# Reshaping a nanobody against HDDC2

Our target was the 5'-deoxynucleotidase HDDC2: MASVSSATFSGHGARSLLQFLRLVGQLKRVPRTGWVYRNVQRPESVSDHMYRMAVMAMVIKDDRLNKDRCVRLALVHDMAECIVGDIAPADNIPKEEKHRREEEAMKQITQLLPEDLRKELYELWEEYETQSSAEAKFVKQLDQCEMILQASEYEDLEHKPGRLQDFYDSTAGKFNHPEIVQLVSELEAERSTNIAAAASEPHS

Our starting nanobody, numbered sequentially along its chain, was: EVQLVESGGGLVQAGESLRLSCAASGSTDFISIMGWYRQPPGKQREGVAAINIGGNTVYAESVKGRFAISKANAKNTVYLQMNSLRPEDTAVYYCKVVKDRDQYWGQGTQVTVSS

A model of the two together, with the target as the first chain:
């Protein structure tokens, strides 16, 4: 054989990739802190949340946005939480310190990847963190919309309509994308009907 | 299986401080959240404070600035420093930990704040 490519002899690439996948896989074990705080019995993981955001990015149409970019932003934006955990909106951590912790975590996670992938994932995280694109701003609204959808599902599962109203209140004024506004309006109408039905229920 | 033991409760006067501790034992690998909850007399159990694997904290609005949660990872122990206590802080305080998305509770410790 006149030459042997370095890729043929490299076990370090597969080992590093396996380490990366194990680290990211911890997102399946990290619960969303907001649900834990509100004593939801089986709180979703961070990865559950990110998955549905990515699905929402695929199906909520806006021809002005790069759909594939939105999906990637949804899948990358919370990766640091496998190290730093989910930080609830009511945390007492300054934004600059939160950013610094997440940046260090993203560097730690992505250093396990080849240079081109490391740069790509870090740049997606940074794009979301800085809200520097229309795609990142759209995905931020998906994050909040997915949260209140999840809240309504917990209310239904627990048979306690309206219990998680504070999560809805936290999104006040935060939705401006026409398709998301329409979706949230339908969700809120459905939820209002469920609350009203529970209030008029005859029982002993 | 995780076992939790709370300590540090008691009777104090308004304006005083207490420090609660909660030690976790048993299968304590991958505890992602540790927190404190309270049940005031005649009311539902409510969240007070929590700390996650990265050291980030969350507080109920009613205790911000007065209570501080911290942890000692080597001891699998979470602490709640309660300063400037008020009669409305009177409750049974429960420790909770989350391991692999399963939630484990302590037996509770009584905190009573007299005026």
């Amino acid at each position: 054989m006149a030459s042997v490519s370095s890729a043929t002899f490299s076990g370090h690439g597969a080992r590093s990739l396996l380490q990366f996948l194990r680290l990211v896989g911890q997102l399946k074990r990290v619960p969303r802190t907001g649900w834990v705080y509100r004593n939801v019995q089986r709180p979703e993981s961070v990865s559950d949340h990110m998955y549905r955001m990515a699905v929402m990015a695929m199906v909520i149409k806006d021809d002005r946005l790069n759909k594939d970019r939105c999906v990637r932003l949804a899948l990358v934006h919370d990766m640091a939480e496998c190290i730093v955990g989910d930080i609830a909106p009511a945390d007492n951590i300054p934004k600059e310190e939160k950013h610094r912790r997440e940046e260090e975590a993203m560097k730690q996670i992505t250093q396990l990847l080849p240079e081109d992938l490391r740069k790509e994932l870090y740049e997606l995280w940074e794009e979301y963190e800085t809200q520097s694109s229309a795609e990142a701003k759209f995905v931020k609204q998906l994050d909040q919309c997915e949260m209140i959808l999840q809240a309504s599902e917990y209310e239904d599962l627990e048979h306690k309509p309206g219990r998680l109203q504070d999560f809805y209140d936290s999104t006040a004024g935060k939705f401006n994308h026409p398709e998301i506004v329409q979706l949230v309006s339908e969700l809120e109408a459905e939820r209002s009907t469920n609350i009203a039905a529970a209030a008029s229920e005859p029982h002993s | 299986e995780v076992q939790l033991v709370e300590s540090g409760g008691g009777l104090v006067q308004a304006g005083e401080s207490l420090r609660l501790s909660c030690a976790a034992s048993g299968s304590t690998d991958f505890i992602s959240i540790m927190g404190w909850y309270r049940q005031p007399p005649g009311k539902q159990r409510e969240g007070v404070a929590a700390i996650n694997i990265g050291g980030n904290t969350v507080y109920a609005e009613s205790v911000k600035g007065r209570f501080a949660i911290s942890k000692a990872n080597a001891k699998n122990t979470v602490y709640l420093q309660m300063n400037s206590l008020r009669p409305e802080d009177t409750a049974v305080y429960y420790c909770k930990v989350v391991k692999d998305r399963d939630q484990y509770w302590g037996q509770g410790t009584q905190v009573t704040v007299s005026s």

All the structures and outcomes here came from prediction rather than measurement, and real binding may differ.

## The flanks of CDR2 and CDR3

G54L in the binder was expected to lower affinity for the target. This CDR2 glycine only grazed the target's I83, V84 and R101, and with leucine there the complex could not be modelled reliably. Perhaps the spot left little room for a side chain.

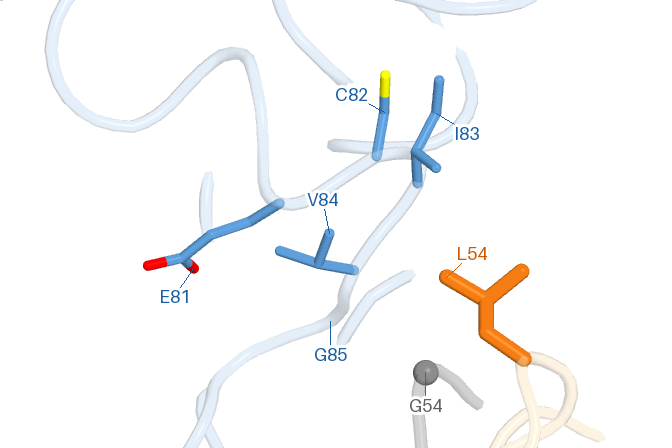
G54L beside target I83, V84 and G85, with the old side chain gray, the new one orange and the target's residues blue. These views use one predicted model apiece and draw its polar contacts as dashes; some don't hold up in repeat predictions, and the text doesn't count them.

The Q103E mutant was predicted to bind less avidly than the current lead. In CDR3, Q103 hydrogen-bonded to the backbone of target V40 and Q41, whereas the glutamate design had no trustworthy binding mode. Glutamine's amide can donate hydrogen bonds and a carboxylate cannot, which may have mattered.

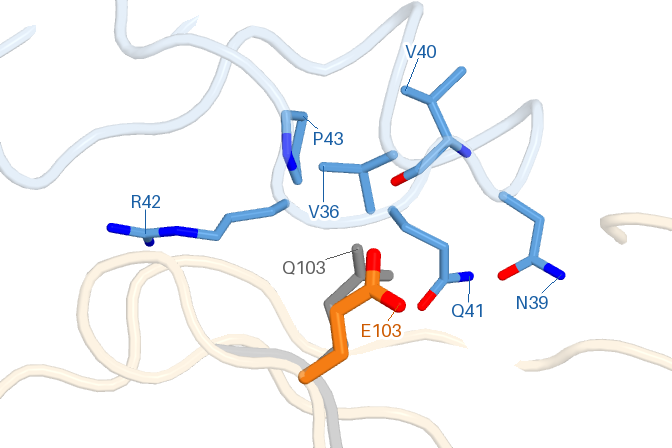
Q103E near target V40, Q41, R42 and P43.

With Y59G, predicted engagement of the target intensified. The CDR2 tyrosine had brushed target N92, and the glycine just brushed target Y37, so the contacts offered no real explanation. This design became the current lead.

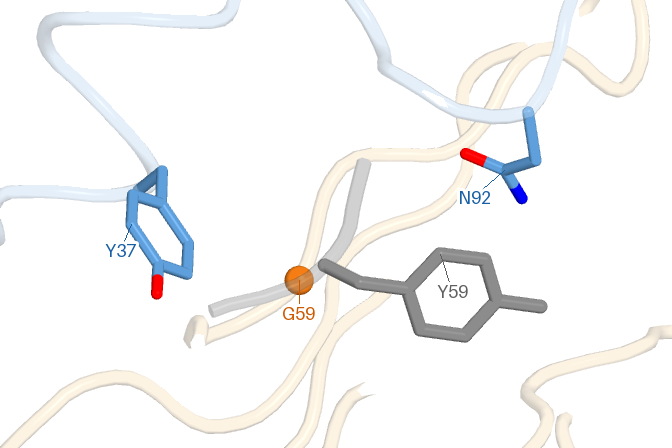
Y59G with target Y37 and N92.

## CDR1 and CDR3 along target residues 26 to 39

F30W was expected to weaken binding. In CDR1, F30 had rested against target Q26 and R29, but tryptophan kept only R29. The larger ring apparently fitted that surface less well.

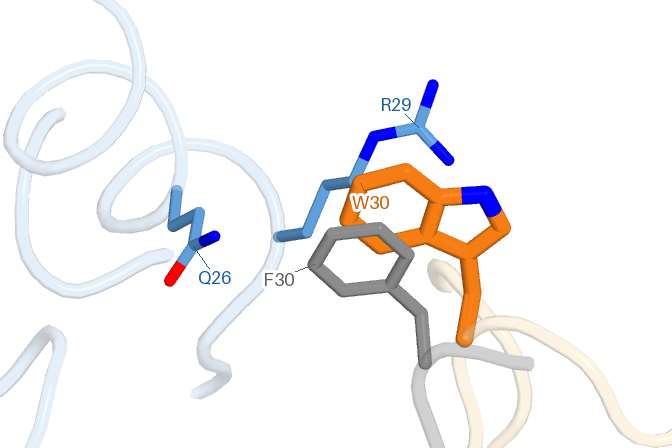
F30W beside target Q26 and R29.

The F30I mutant was predicted to bind far less avidly than the current lead. The phenyl ring's contacts with target Q26 and R29 gave way to an uncertain arrangement. A flat ring can lie along an arginine in a way that branched isoleucine cannot, so being hydrophobic was probably not enough.

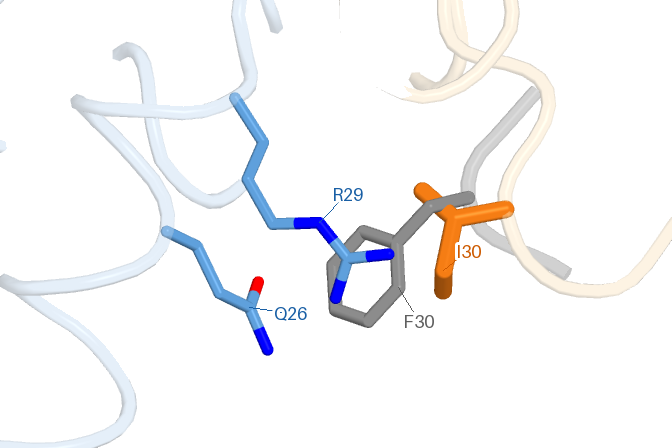
F30I beside target Q26 and R29.

Modelled engagement by the K96R variant waned sharply. At the base of CDR3, K96 hydrogen-bonded to target N39 and the backbone of target V36. Arginine kept only the V36 bond, and the binder shifted, pulling its I33, V98 and W105 off target T33, V36 and N39, respectively. The charge was the same, so the bulkier tip was the likely trouble.

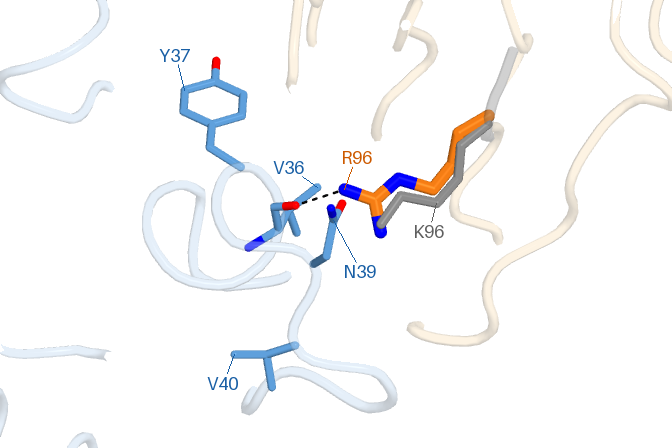
K96R with target V36, Y37, N39 and V40.

F30Y in the binder was expected to lower affinity. Like tryptophan, tyrosine held on to target R29 but lost Q26. Both aromatic replacements fared better than isoleucine, suggesting that this site liked a ring, and preferably a plain phenyl.

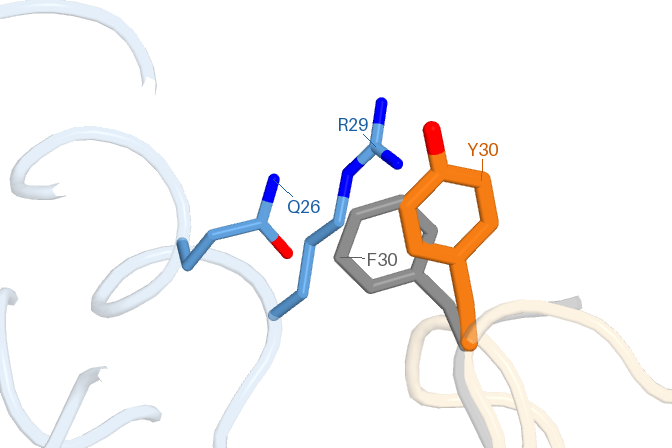
F30Y beside target Q26 and R29.

The V98E mutant was predicted to bind much less avidly than the current lead. This CDR3 valine had nestled against target P31 and V36, and no dependable complex emerged with glutamate. Those nonpolar side chains would presumably offer a charge little in return for shedding its water.

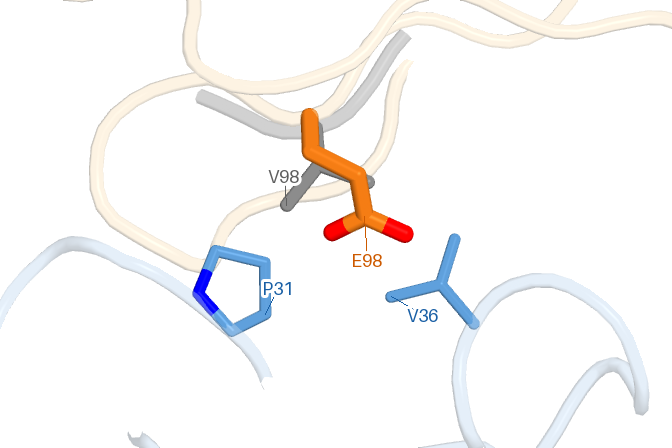
V98E next to target P31 and V36.

Predicted engagement fell steeply with D100Q. In CDR3, D100 had leaned on target R29 and formed a salt bridge with it. Neutral glutamine could not supply that pairing, which may be why the model no longer placed the binder with confidence.

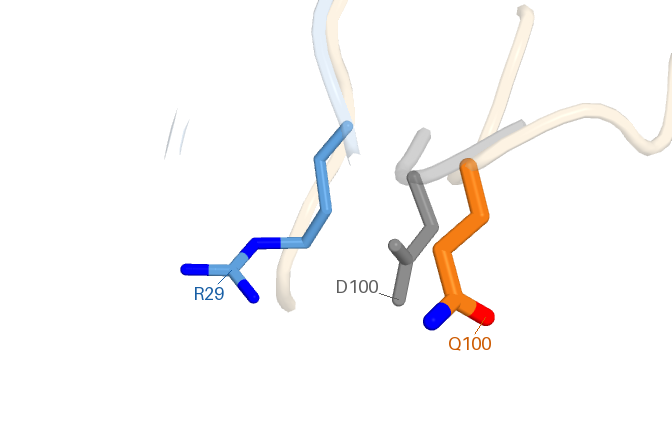
D100Q with target R29.

## The target's loops facing CDR2 and CDR3

N52L was expected to reduce affinity. In CDR2, N52 sat against target G85 and hydrogen-bonded to the backbone of target D86, while leucine touched target T33 instead.

The effects spread. Binder S32 and V58 gained contacts with target P31 and D91, but binder I33, A60 and V98 lost theirs with target T33, Y37 and P31. Binder R101 also came near the like-charged target R42. The small amide seemed to help seat the whole interface.

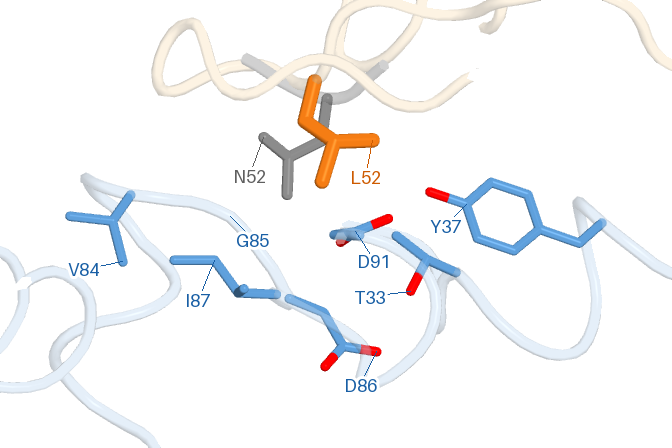
N52L among target T33, G85, D86 and I87.

The N56L mutant was predicted to bind less avidly than the current lead. This CDR2 asparagine hydrogen-bonded to target R101 and the backbone of target V84, and lay against target I87 and I93. Leucine gave up both bonds and contacted target I87, D91, I93 and R101, while binder S32 met target P31. Evidently the packing that leucine offered did not repay the loss.

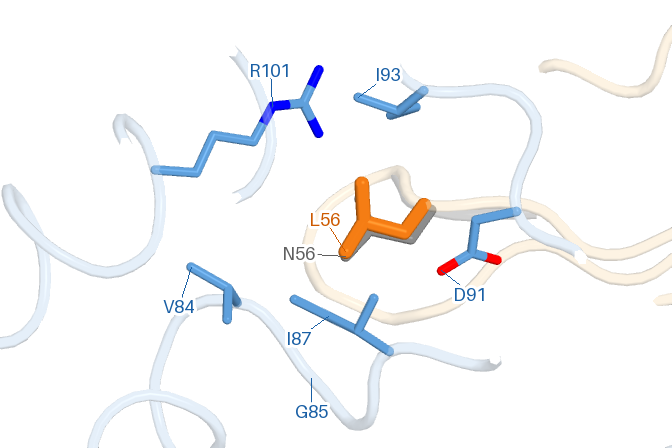
N56L among target V84, I87, D91, I93 and R101.

Computed engagement by the Q103S variant waned. Serine made no lasting contact where glutamine had bonded to the backbone of target V40 and Q41, although binder R101 gained a contact with target S45. Taken with the glutamate design, this suggested a need for both reach and a hydrogen-bond donor.

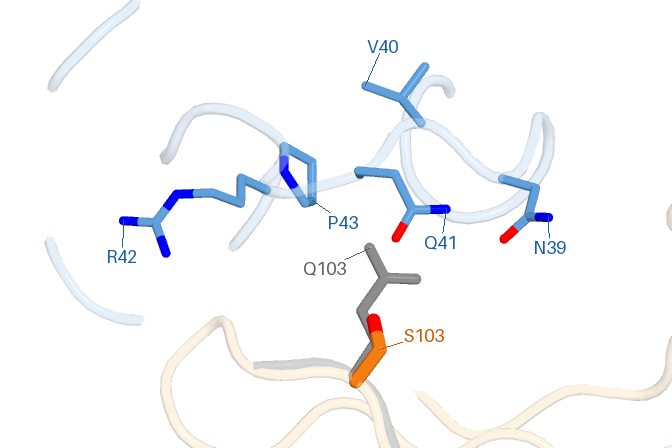
Q103S near target V40, Q41, R42 and P43.

## CDR2 between the target's V36 helix and V84 region

A50L in the binder was expected to raise affinity substantially. The CDR2 alanine had no consistent partner, but leucine reached target V36 and Y37, and binder R101 picked up target S45. The longer side chain probably filled a gap against a hydrophobic patch, without sacrificing a hydrogen bond. This design became the current lead, carrying both Y59G and A50L.

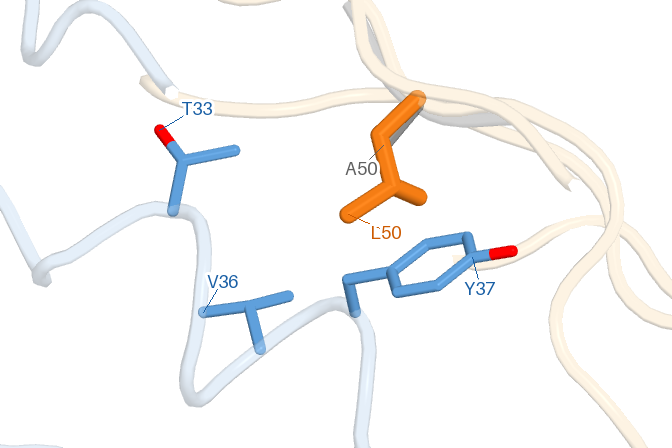
A50L with target T33, V36 and Y37.

The N56F mutant was predicted to bind more avidly than the current lead. Phenylalanine gave up the bond to the backbone of target V84, kept target I87 and I93, and added packing against target V84, K98 and R101. A broad ring may have covered these aliphatic surfaces well enough to repay the lost bond where leucine had not, although leucine was tested before A50L was present. N56F joined the current lead.

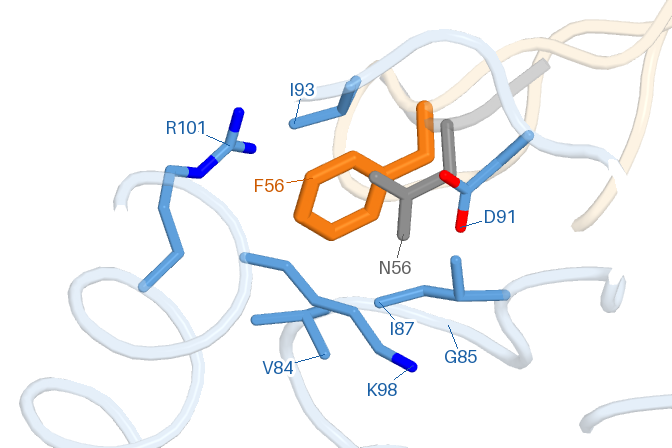
N56F among target V84, I87, I93, K98 and R101.

With G54Y, modelled engagement dropped heavily. The glycine's backbone had by now been hydrogen-bonding to target R101 and the backbone of target V84. Tyrosine kept the R101 bond and pressed against target I83 and V84, but lost the backbone pairing. Binder N52 also lost its bond to target D86, binder D29 its salt bridge with target R29, and binder F30 its contact with target V30. As with leucine, added bulk seemed to hinder a close approach.

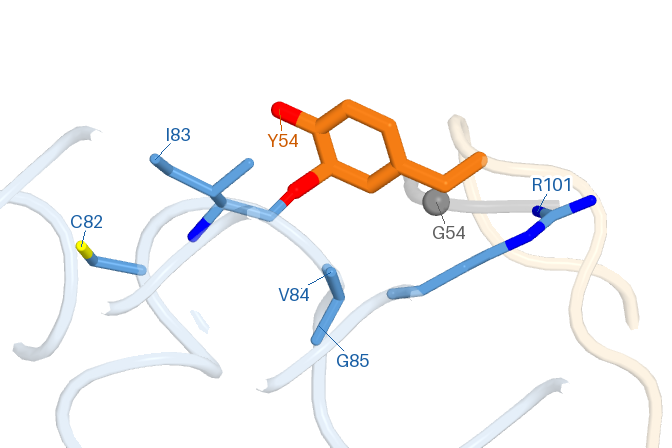
G54Y beside target I83, V84, G85 and R101.

N52F was expected to lower affinity greatly. Asparagine had bonded to the backbone of target V84 and D86 and touched G85, whereas phenylalanine, like leucine, met only target T33. Binder G54 lost both its hydrogen bonds, and binder I33 lost target T33. Neither hydrophobic replacement could do the amide's apparent job of holding the target's backbone.

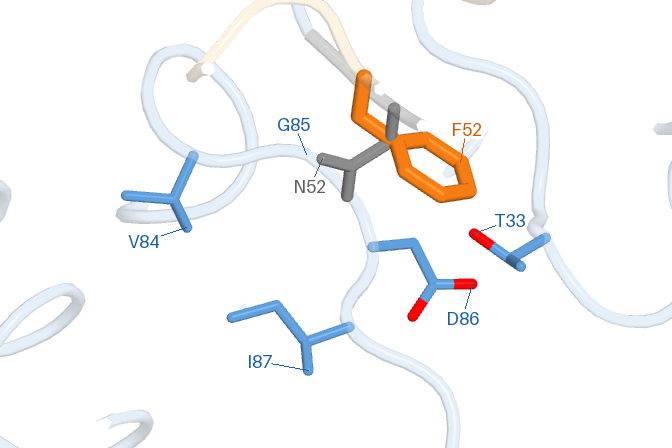
N52F among target T33, V84, G85 and D86.

## What HDDC2 asked of a binder

The best design combined A50L, N56F and Y59G, had a confidently modelled interface, and was predicted to bind far better than the starting nanobody: EVQLVESGGGLVQAGESLRLSCAASGSTDFISIMGWYRQPPGKQREGVALINIGGFTVGAESVKGRFAISKANAKNTVYLQMNSLRPEDTAVYYCKVVKDRDQYWGQGTQVTVSS

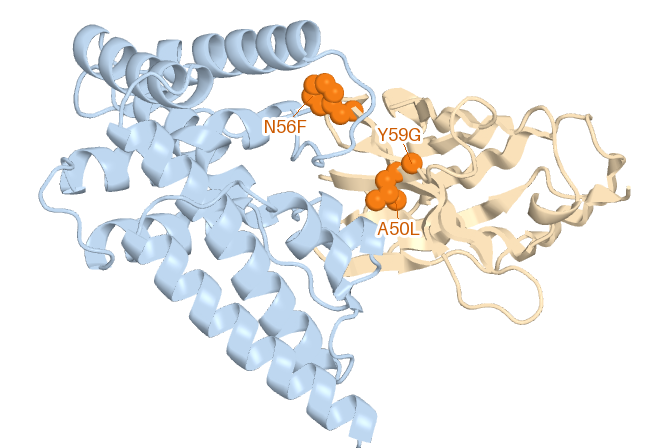
The whole final complex, with the target pale blue, the binder pale orange and the side chains that differ from the start as orange spheres.

The predictions favored hydrophobic packing in two places: leucine at binder position 50, against target V36 and Y37, and phenylalanine at 56, against target V84, I87, I93, K98 and R101. They also preferred glycine to tyrosine at 59, for no clear reason.

Around those sites, they favored keeping the binder's original side chains. That meant a phenyl ring at 30 and an acid at 100, both facing target R29, and a small nonpolar valine at 98. It also meant residues suited to bonding with the target's backbone: N52 and G54 along target V84 to D86, K96 at target V36, and Q103 at target V40 and Q41. The binder's I33, Y37, R101 and W105 contributed contacts too, but were never swapped.

The things to avoid, by these predictions, were bulk at 54, hydrophobic residues at 52, leucine at 56, acids at 98 or 103, and losing the charge at 100 or the reach at 103. Even swaps as conservative as F30Y and K96R were disfavored.